Minibinder variants against an AbiEi antitoxin C-terminal domain-containing protein

The target was the AbiEi antitoxin C-terminal domain-containing protein from Eubacteriales.

Target sequence: MPELEIIMKKYPNAILTLNSAFYYYGLTDTIPDHYYVATPKSNRKIEDVRVKQIYENSNAFEMGKTTIEYDGVDITIYNEERLLIELIRNKRKFSFDLYKEIISNYRKLIHKMDMTQIMEYAYELPKTNMVMETIRLEIL

Starting binder sequence: MTKLERLIVRLGESGGSVEVFMQAFSVLIEVFLENPADGEISEQENRERFKAQLDKIQAVLAAQ

Co-folded model of the target and the binder:
């Protein structure tokens, strides 16, 4: 059983985010150093050296949750619209080169994305104005 | 006509040009950021106005 499948089965309530999620969508060629998973703030700490746990407010945790297939494994992951907000909100967690690579790939996709979902996620998540301004200045 | 309205017209005239779309969306975000909840419109009203204009942009693109 692939390690990704083991992680998904072991943590069925977790949602892939950040570095690993960008990699699975092909938004970066940088192989992630951990499985980055979101869980609600009420969840206990995941004690697994393979995992980096990101706590999310319960009102935001489910926003953009979806399932995709990667190498024959169904993975629970945030959609590309939610991940754009996470990229910008968490800019300081990425190296400059990684951030710019992912931004560059979003520039190529933005016109095909669901702008209504992007707006809704930006509004409901912290730093709305900074996120919207960054989209305007760096992607559009 | 507003700048945004002119860009939406240009979007239709251009057959849904990606460049014109990105300009229109950029202006739409700018308008959203300039209309804070200050007593004339609420944050919810501003969001609803943003969505209405976005729907117009999407309708023009769908007609191409």
């Amino acid at each position: 059983m692939p390690e990704l499948e083991i992680i998904m089965k072991k943590y069925p309530n977790a949602i892939l985010t950040l570095n690993s999620a960008f990699y699975y969508y092909g938004l970066t060629d940088t192989i992630p150093d951990h499985y980055y998973v979101a869980t609600p703030k009420s969840n206990r700490k995941i004690e697994d050296v393979r995992v980096k746990q990101i706590y999310e407010n319960s009102n935001a945790f489910e926003m953009g949750k979806t399932t995709i297939e990667y190498d024959g494994v169904d993975i629970t992951i945030y959609n590309e619209e939610r991940l754009l907000i996470e990229l910008i909100r968490n800019k300081r967690k990425f190296s400059f080169d990684l951030y710019k690579e992912i931004i560059s790939n979003y520039r190529k996709l933005i016109h095909k994305m669901d702008m209504t979902q992007i707006m809704e996620y930006a509004y409901e998540l912290p730093k709305t104005n900074m996120v919207m301004e960054t989209i305007r200045l760096e992607i559009l | 006509m507003t700048k945004l309205e002119r860009l939406i017209v240009r979007l239709g005239e251009s057959g849904g040009s990606v460049e014109v779309f990105m300009q229109a969306f950029s202006v739409l975000i700018e308008v959203f950021l300039e209309n804070p909840a200050d007593g004339e419109i609420s944050e919810q009203e501003n969001r609803e106005r943003f969505k209405a204009q976005l729907d117009k942009i999407q309708a023009v693109l769908a007609a191409q």

The structures and binding effects described here may be plausible, but all were computed and none was measured.

Mutant 1. S26T was made in helix 2 of the starting binder, where S26 lay against target L140. The predicted gain was large, and this mutant became the baseline. T26 rested on target R136, as did binder E30. Binder M22 reached target I110, and binder F25 left target L140 and picked up T116. Threonine's extra methyl group may have helped seat the helix against the arginine's aliphatic stem.

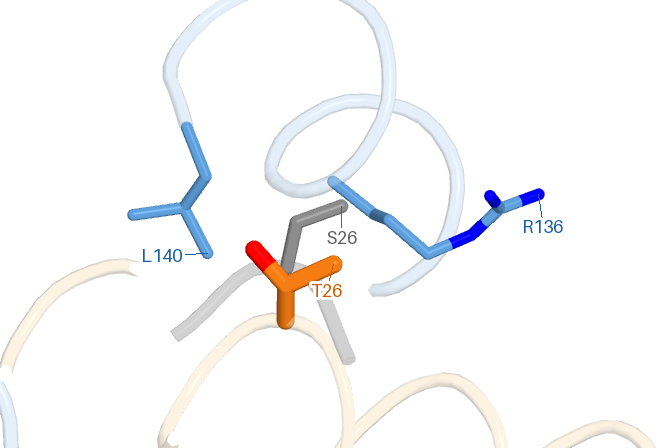
S26T beside target R136 and L140, with the old side chain in gray, the new one in orange and target residues in blue. These views use one predicted model apiece and draw its polar contacts as dashes; a bond that most other predictions lack is treated as absent in the text.

Mutant 2. F25L replaced a helix 2 ring that touched target M115, T116 and M119. The mutant ranked far lower than the baseline and was set aside. L25 kept target M115 and reached L140 but lacked the T116 and M119 contacts, and binder V18 came off target H111. New contacts from binder F32 and Q58 did not compensate. In this background, poorer coverage of the methionine patch may have contributed.

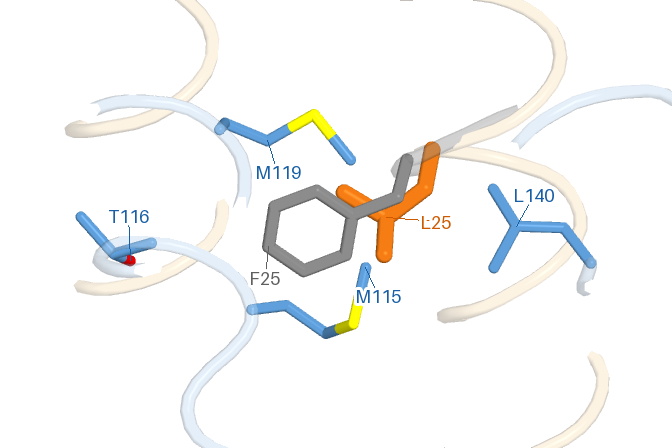
F25L with target M115, T116, M119 and L140.

Mutant 3. Q58K put a positive charge on helix 3, where Q58 leaned on target T116. The change was predicted to be harmless but brought no advantage, so it was not kept. K58 formed a salt bridge with target E120. Exposed charge pairs often yield little because water already solvates both partners well, which could explain the unchanged rank.

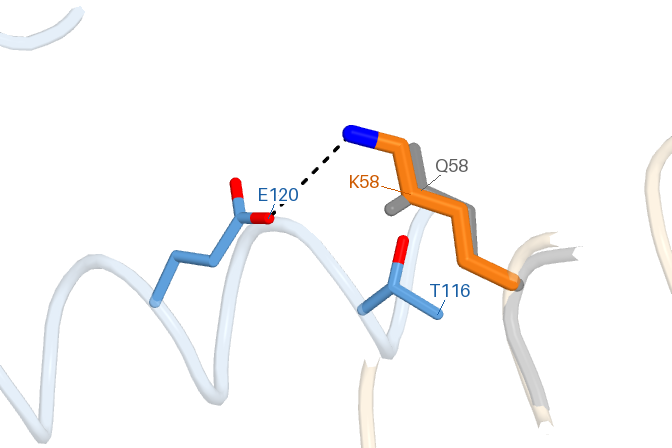
Q58K near target T116 and E120.

Mutant 4. E30P, F32M and L61F were combined. In helix 2, E30 had formed a salt bridge with target R136 and F32 had covered target T128 and M132, while L61 in helix 3 grazed target T116. The set was predicted to be severely damaging, and the baseline stood. No reliable binding arrangement emerged. Proline was a plausible culprit, since it removes the charge and interrupts helical hydrogen bonding, but its effect was not isolated.

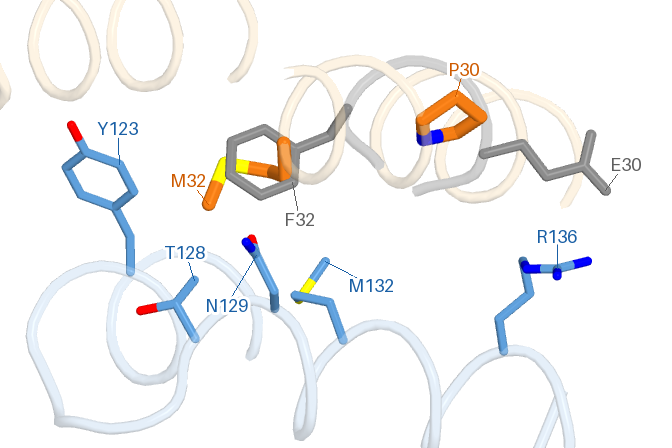
F32M and E30P with target Y123, T128, N129, M132 and R136.

Mutant 5. F25D, I29L and L61S came next. Binder F25 had contacted target M115, T116 and M119, binder I29 had sat among target M119, M132 and R136, and binder L61 had brushed target T116. A large predicted loss ruled the set out. The binder could not be placed with confidence. Burying aspartate among methionines would probably be costly, although the other changes may have shared the blame.

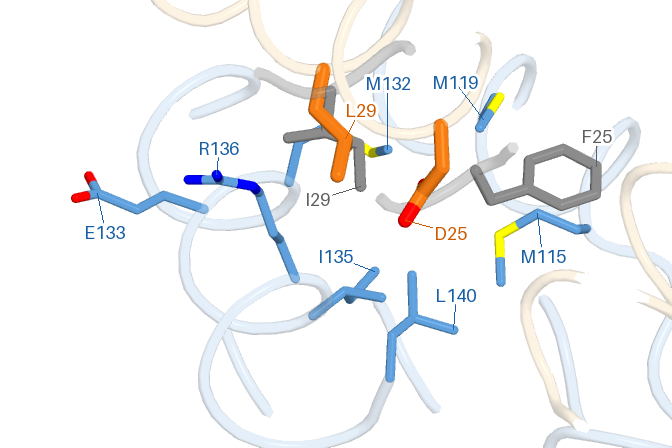
I29L and F25D with target M115, M119, M132, R136 and nearby residues.

Mutant 6. I29Y changed only the helix 2 isoleucine that nestled among target M119, M132 and R136. It was predicted to destabilize the complex greatly and was dropped. The bound position was too uncertain for new contacts to be assigned. Tyrosine's long, rigid ring and polar hydroxyl probably did not fit a site that accommodated a compact aliphatic group.

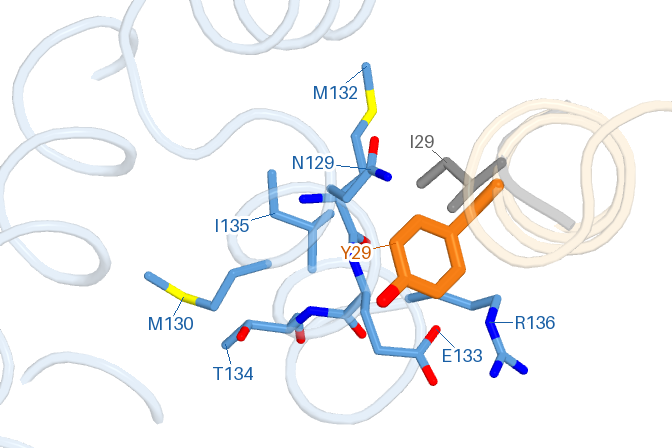
I29Y laid onto the earlier design's pose, near target N129, M132, E133, I135 and R136.

Mutant 7. M22Q, F25M and L28Y all fell in helix 2. M22 had touched target I110 and L140, F25 had touched target M115, T116 and M119, and L28 had met target M119. This mutant ranked far lower, leaving the baseline in place. It gave no dependable model of the complex. Added polarity at position 22 or bulk at 28 could have disturbed the hydrophobic face, but neither could be separated from F25M.

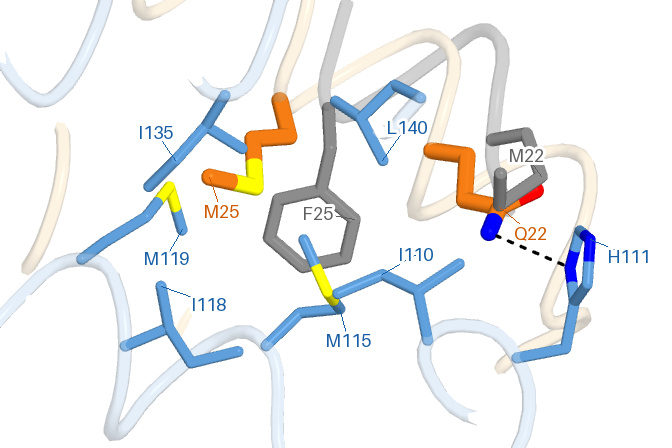
F25M and M22Q with target I110, H111, M115, M119, L140 and nearby residues.

Mutant 8. F25N put a small amide in place of the binder ring lying on target M115, T116 and M119. The change was predicted to be harmful and was not kept. N25 touched target M115 and L140, as L25 had, again suggesting a cost for uncovering part of the patch. The contacts did not explain why polar asparagine fared less badly than leucine.

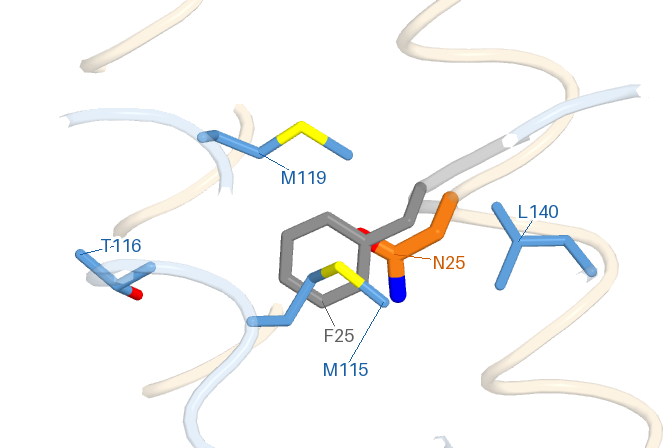
F25N with target M115, T116, M119 and L140.

Mutant 9. L54N altered a helix 3 leucine that rested on target T116 and M119. The predicted loss was large, and leucine stayed. N54 hydrogen-bonded to target T116, but both this position and binder I29 lost target M119. A new salt bridge from binder R47 to target E124 did not make up the difference. The cost may have come from stripping water off an amide beside the hydrophobic patch.

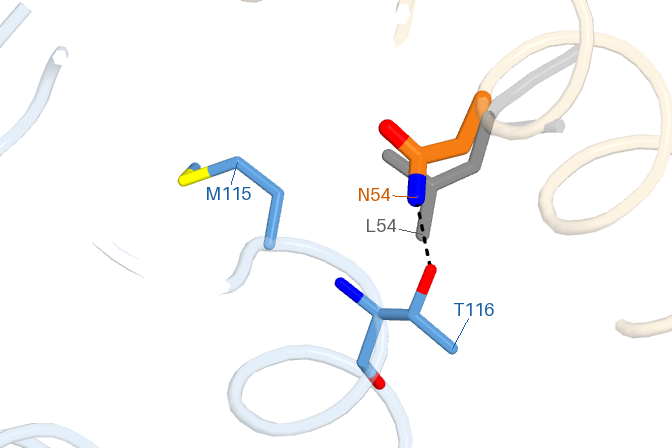
L54N near target M115 and T116, with the old binder laid onto the new pose.

Mutant 10. F21L trimmed a helix 2 residue that contacted target M115. It was predicted to be tolerated, with about the same rank, and the baseline was retained. L21 had no persistent partner on the target, and binder M22 lost target I110. The ring apparently contributed little in this background.

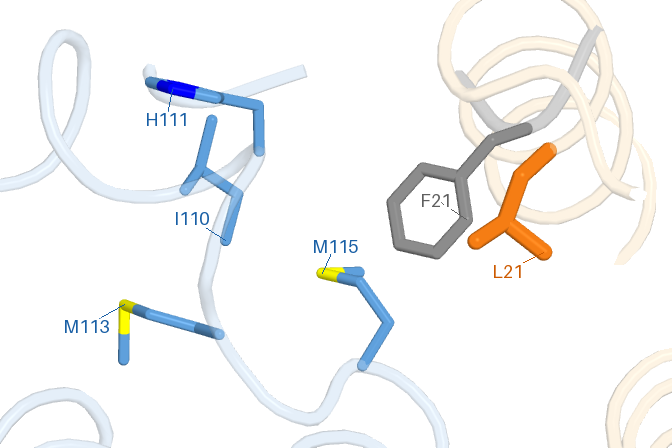
F21L with target I110, H111, M113 and M115.

Mutant 11. L33H was made late in helix 2, where L33 lay across target N129 and E133. The mutant ranked far lower and was discarded. H33 moved to target Y123 and T128, hydrogen-bonding to the latter, and the whole binder shifted. Binder T26 lost target R136, and binder F25 lost target T116. Leucine's nonpolar contact had probably helped hold the helix in register.

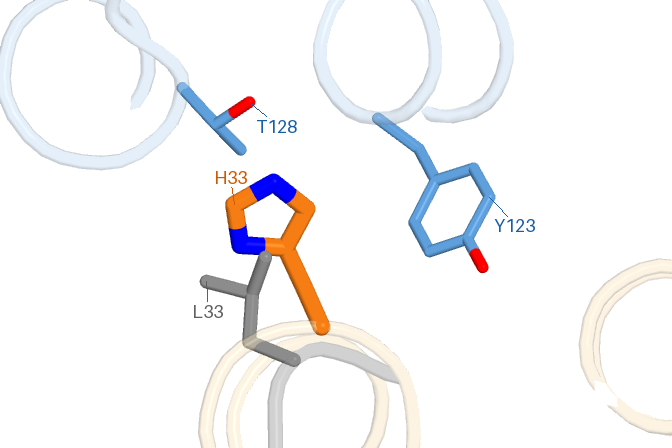
L33H near target Y123 and T128, with the old binder laid onto the new pose.

Mutant 12. F25L, P36S and Q58K were made together. Binder F25 had covered target M115, T116 and M119, P36 at the end of helix 2 had no lasting target contact, and binder Q58 had touched target T116. The combination was predicted to be advantageous, and all three changes entered the baseline. L25 kept target M115, S36 skimmed target N129, and K58 touched target T116 while forming a salt bridge with E120. Binder M22 moved from target I110 and L140 to M115, and binder R47 hydrogen-bonded to target T128. F25L alone had ranked far lower and Q58K alone level, so context mattered. Replacing proline may have let the helix settle differently, but P36S was never tested alone.

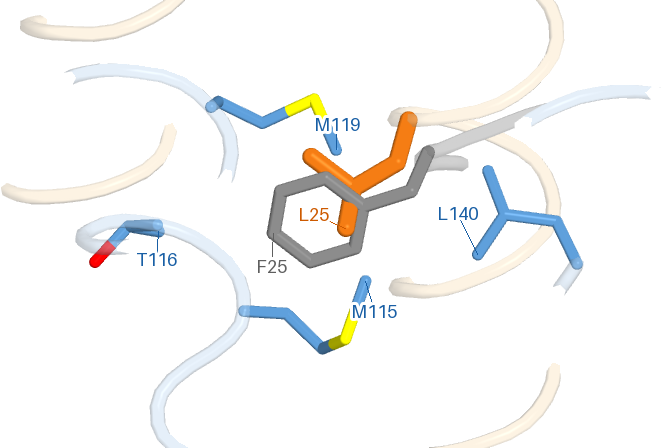
F25L with target M115, T116, M119 and L140.

Mutant 13. E30D, F50V and K51R were applied to the new baseline. Binder E30 had leaned on target R136. In helix 3, F50 had contacted target Y123 and M132, and K51 had paired with target E120 and touched Y123. The set was predicted to be very harmful and was rejected. D30 formed a salt bridge with target R136, but neither V50 nor R51 held a steady contact. Losing both helix 3 anchors at once seemed the likeliest cause, though no single change could be blamed.

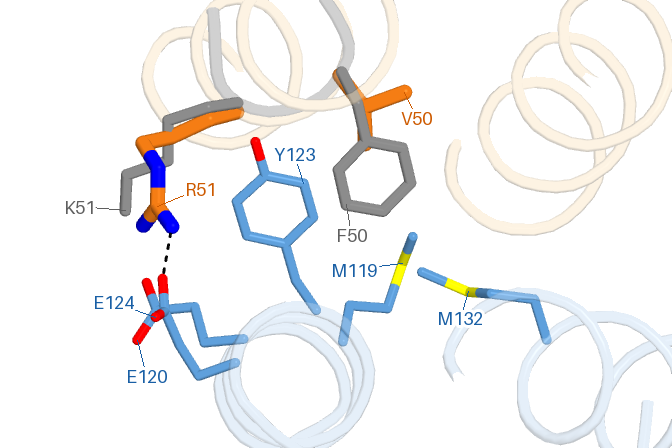
K51R and F50V with target M119, E120, Y123, E124 and M132.

Mutant 14. F50L replaced the binder ring against target Y123 and M132, with no accompanying change. The rank was essentially unchanged, and F50 stayed in the baseline. L50 only grazed those residues, while binder E30 gained a salt bridge with target R136. An aromatic ring thus appeared dispensable here, although the new charge pair may have offset looser packing.

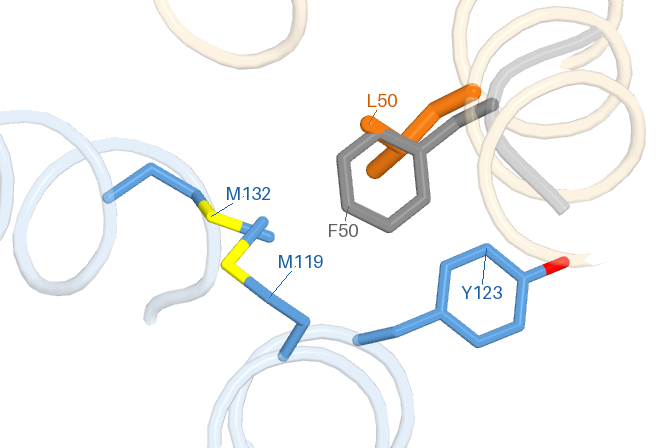
F50L with target M119, Y123 and M132.

Mutant 15. F21Y, I29V and L54G spanned both contact helices. F21 had touched target M115 and T116, I29 target M119, M132 and R136, and L54 target T116, M119 and E120. Together they were predicted to be tolerated, without gain, and were not carried forward. Y21 turned to target H111, V29 lay among target M115, M132 and L140, and G54 scarcely reached target T116. Binder V18 and M22 also picked up target H111. This repacking may have compensated for the missing leucine, and glycine, unlike asparagine, brought no polar side chain to bury.

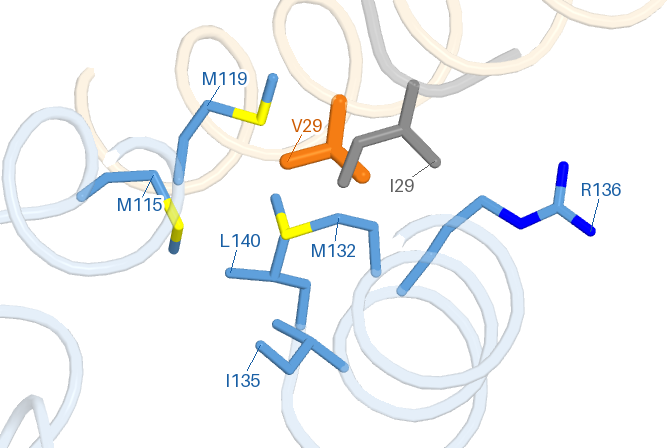
I29V with target M115, M119, M132, I135, R136 and L140.

Mutant 16. L33P substituted the binder leucine lying on target N129 and E133. It was predicted to destabilize the complex severely, so the baseline held. P33 made no sustained contact with the target. Proline probably both removed the leucine's packing and strained this turn of helix 2.

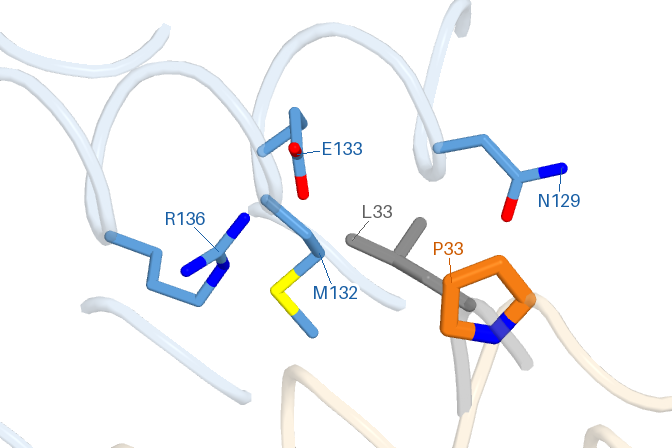
L33P with target N129, M132, E133 and R136.

Mutant 17. F32H, L33Q and L61F were combined. Binder F32 had covered target T128 and M132, L33 had covered target N129 and E133, and L61 had just reached target T116. The result was a large predicted loss, and none was kept. H32 touched target M132 and hydrogen-bonded to Y123, Q33 hydrogen-bonded to target R136, and F61 brushed target H111. Binder F21 and M22 both left target M115. As with L33H, new hydrogen bonds apparently failed to replace nonpolar packing, though the individual effects were unresolved.

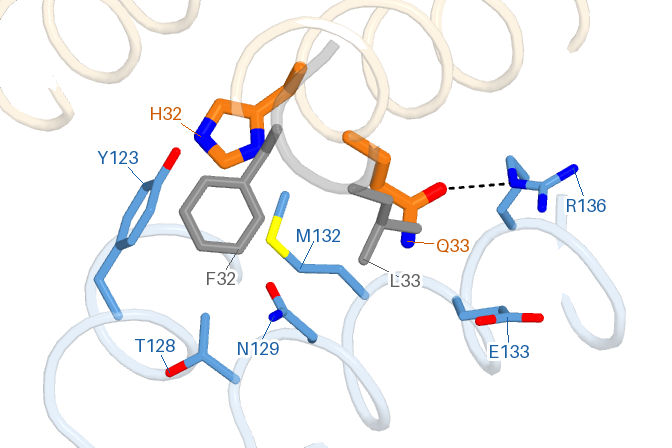
L33Q and F32H with target Y123, T128, N129, M132, E133 and R136.

Mutant 18. F21L was repeated on the current baseline, in which F21 touched target M115 and T116. The change was predicted to be helpful and was kept. L21 retained target M115, while binder V18, M22 and L25 gained target H111, L140 and M119, respectively. The same change had been neutral in mutant 10. With leucine now at position 25, one helical turn away, the smaller residue may have let helix 2 settle closer.

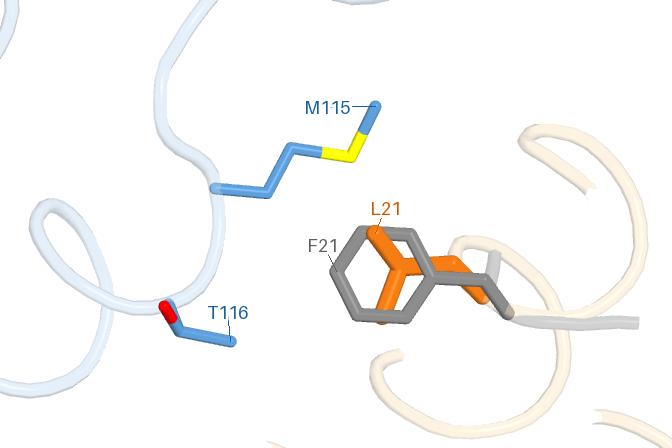
F21L with target M115 and T116.

Mutant 18 was the best design overall. It carried F21L, L25 from F25L, S26T, P36S and Q58K, ranked far higher than the start, and had a confidently predicted interface.

Final binder sequence: MTKLERLIVRLGESGGSVEVLMQALTVLIEVFLENSADGEISEQENRERFKAQLDKIKAVLAAQ

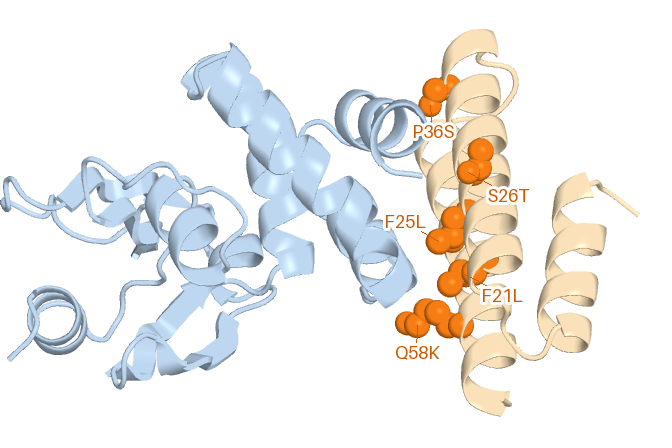
The whole final complex, with the target in pale blue, the binder in pale orange and side chains that differ from the start as orange spheres.

The predictions favored a hydrophobic helix 2 face laid over target M115, M119, M132 and L140. At its center, binder position 29 suited a compact branched residue: isoleucine, or valine in one combination. V18 and M22 extended the face to target H111 and L140, while F32 covered target T128 and M132 and L33 covered target N129 and E133. Threonine was strongly preferred to serine at position 26, where it joined binder E30 against target R136. Leucine was favored at 25 only alongside S36 and K58, and at 21 only once those three were present.

On helix 3, the favored design placed nonpolar F50 against target Y123 and M132, with leucine an acceptable substitute, and L54 against target T116 and M119. Binder R47 hydrogen-bonded to the backbone of target Y123, and binder K51 and K58 paired with target E120, although K58 alone gave no predicted gain. The predictions argued against tyrosine at 29, polar side chains at 25, 33 and 54, proline within the contact stretch of helix 2, and losing the contacts of positions 50 and 51 together. A new hydrogen bond or salt bridge seldom made up for disturbed hydrophobic packing.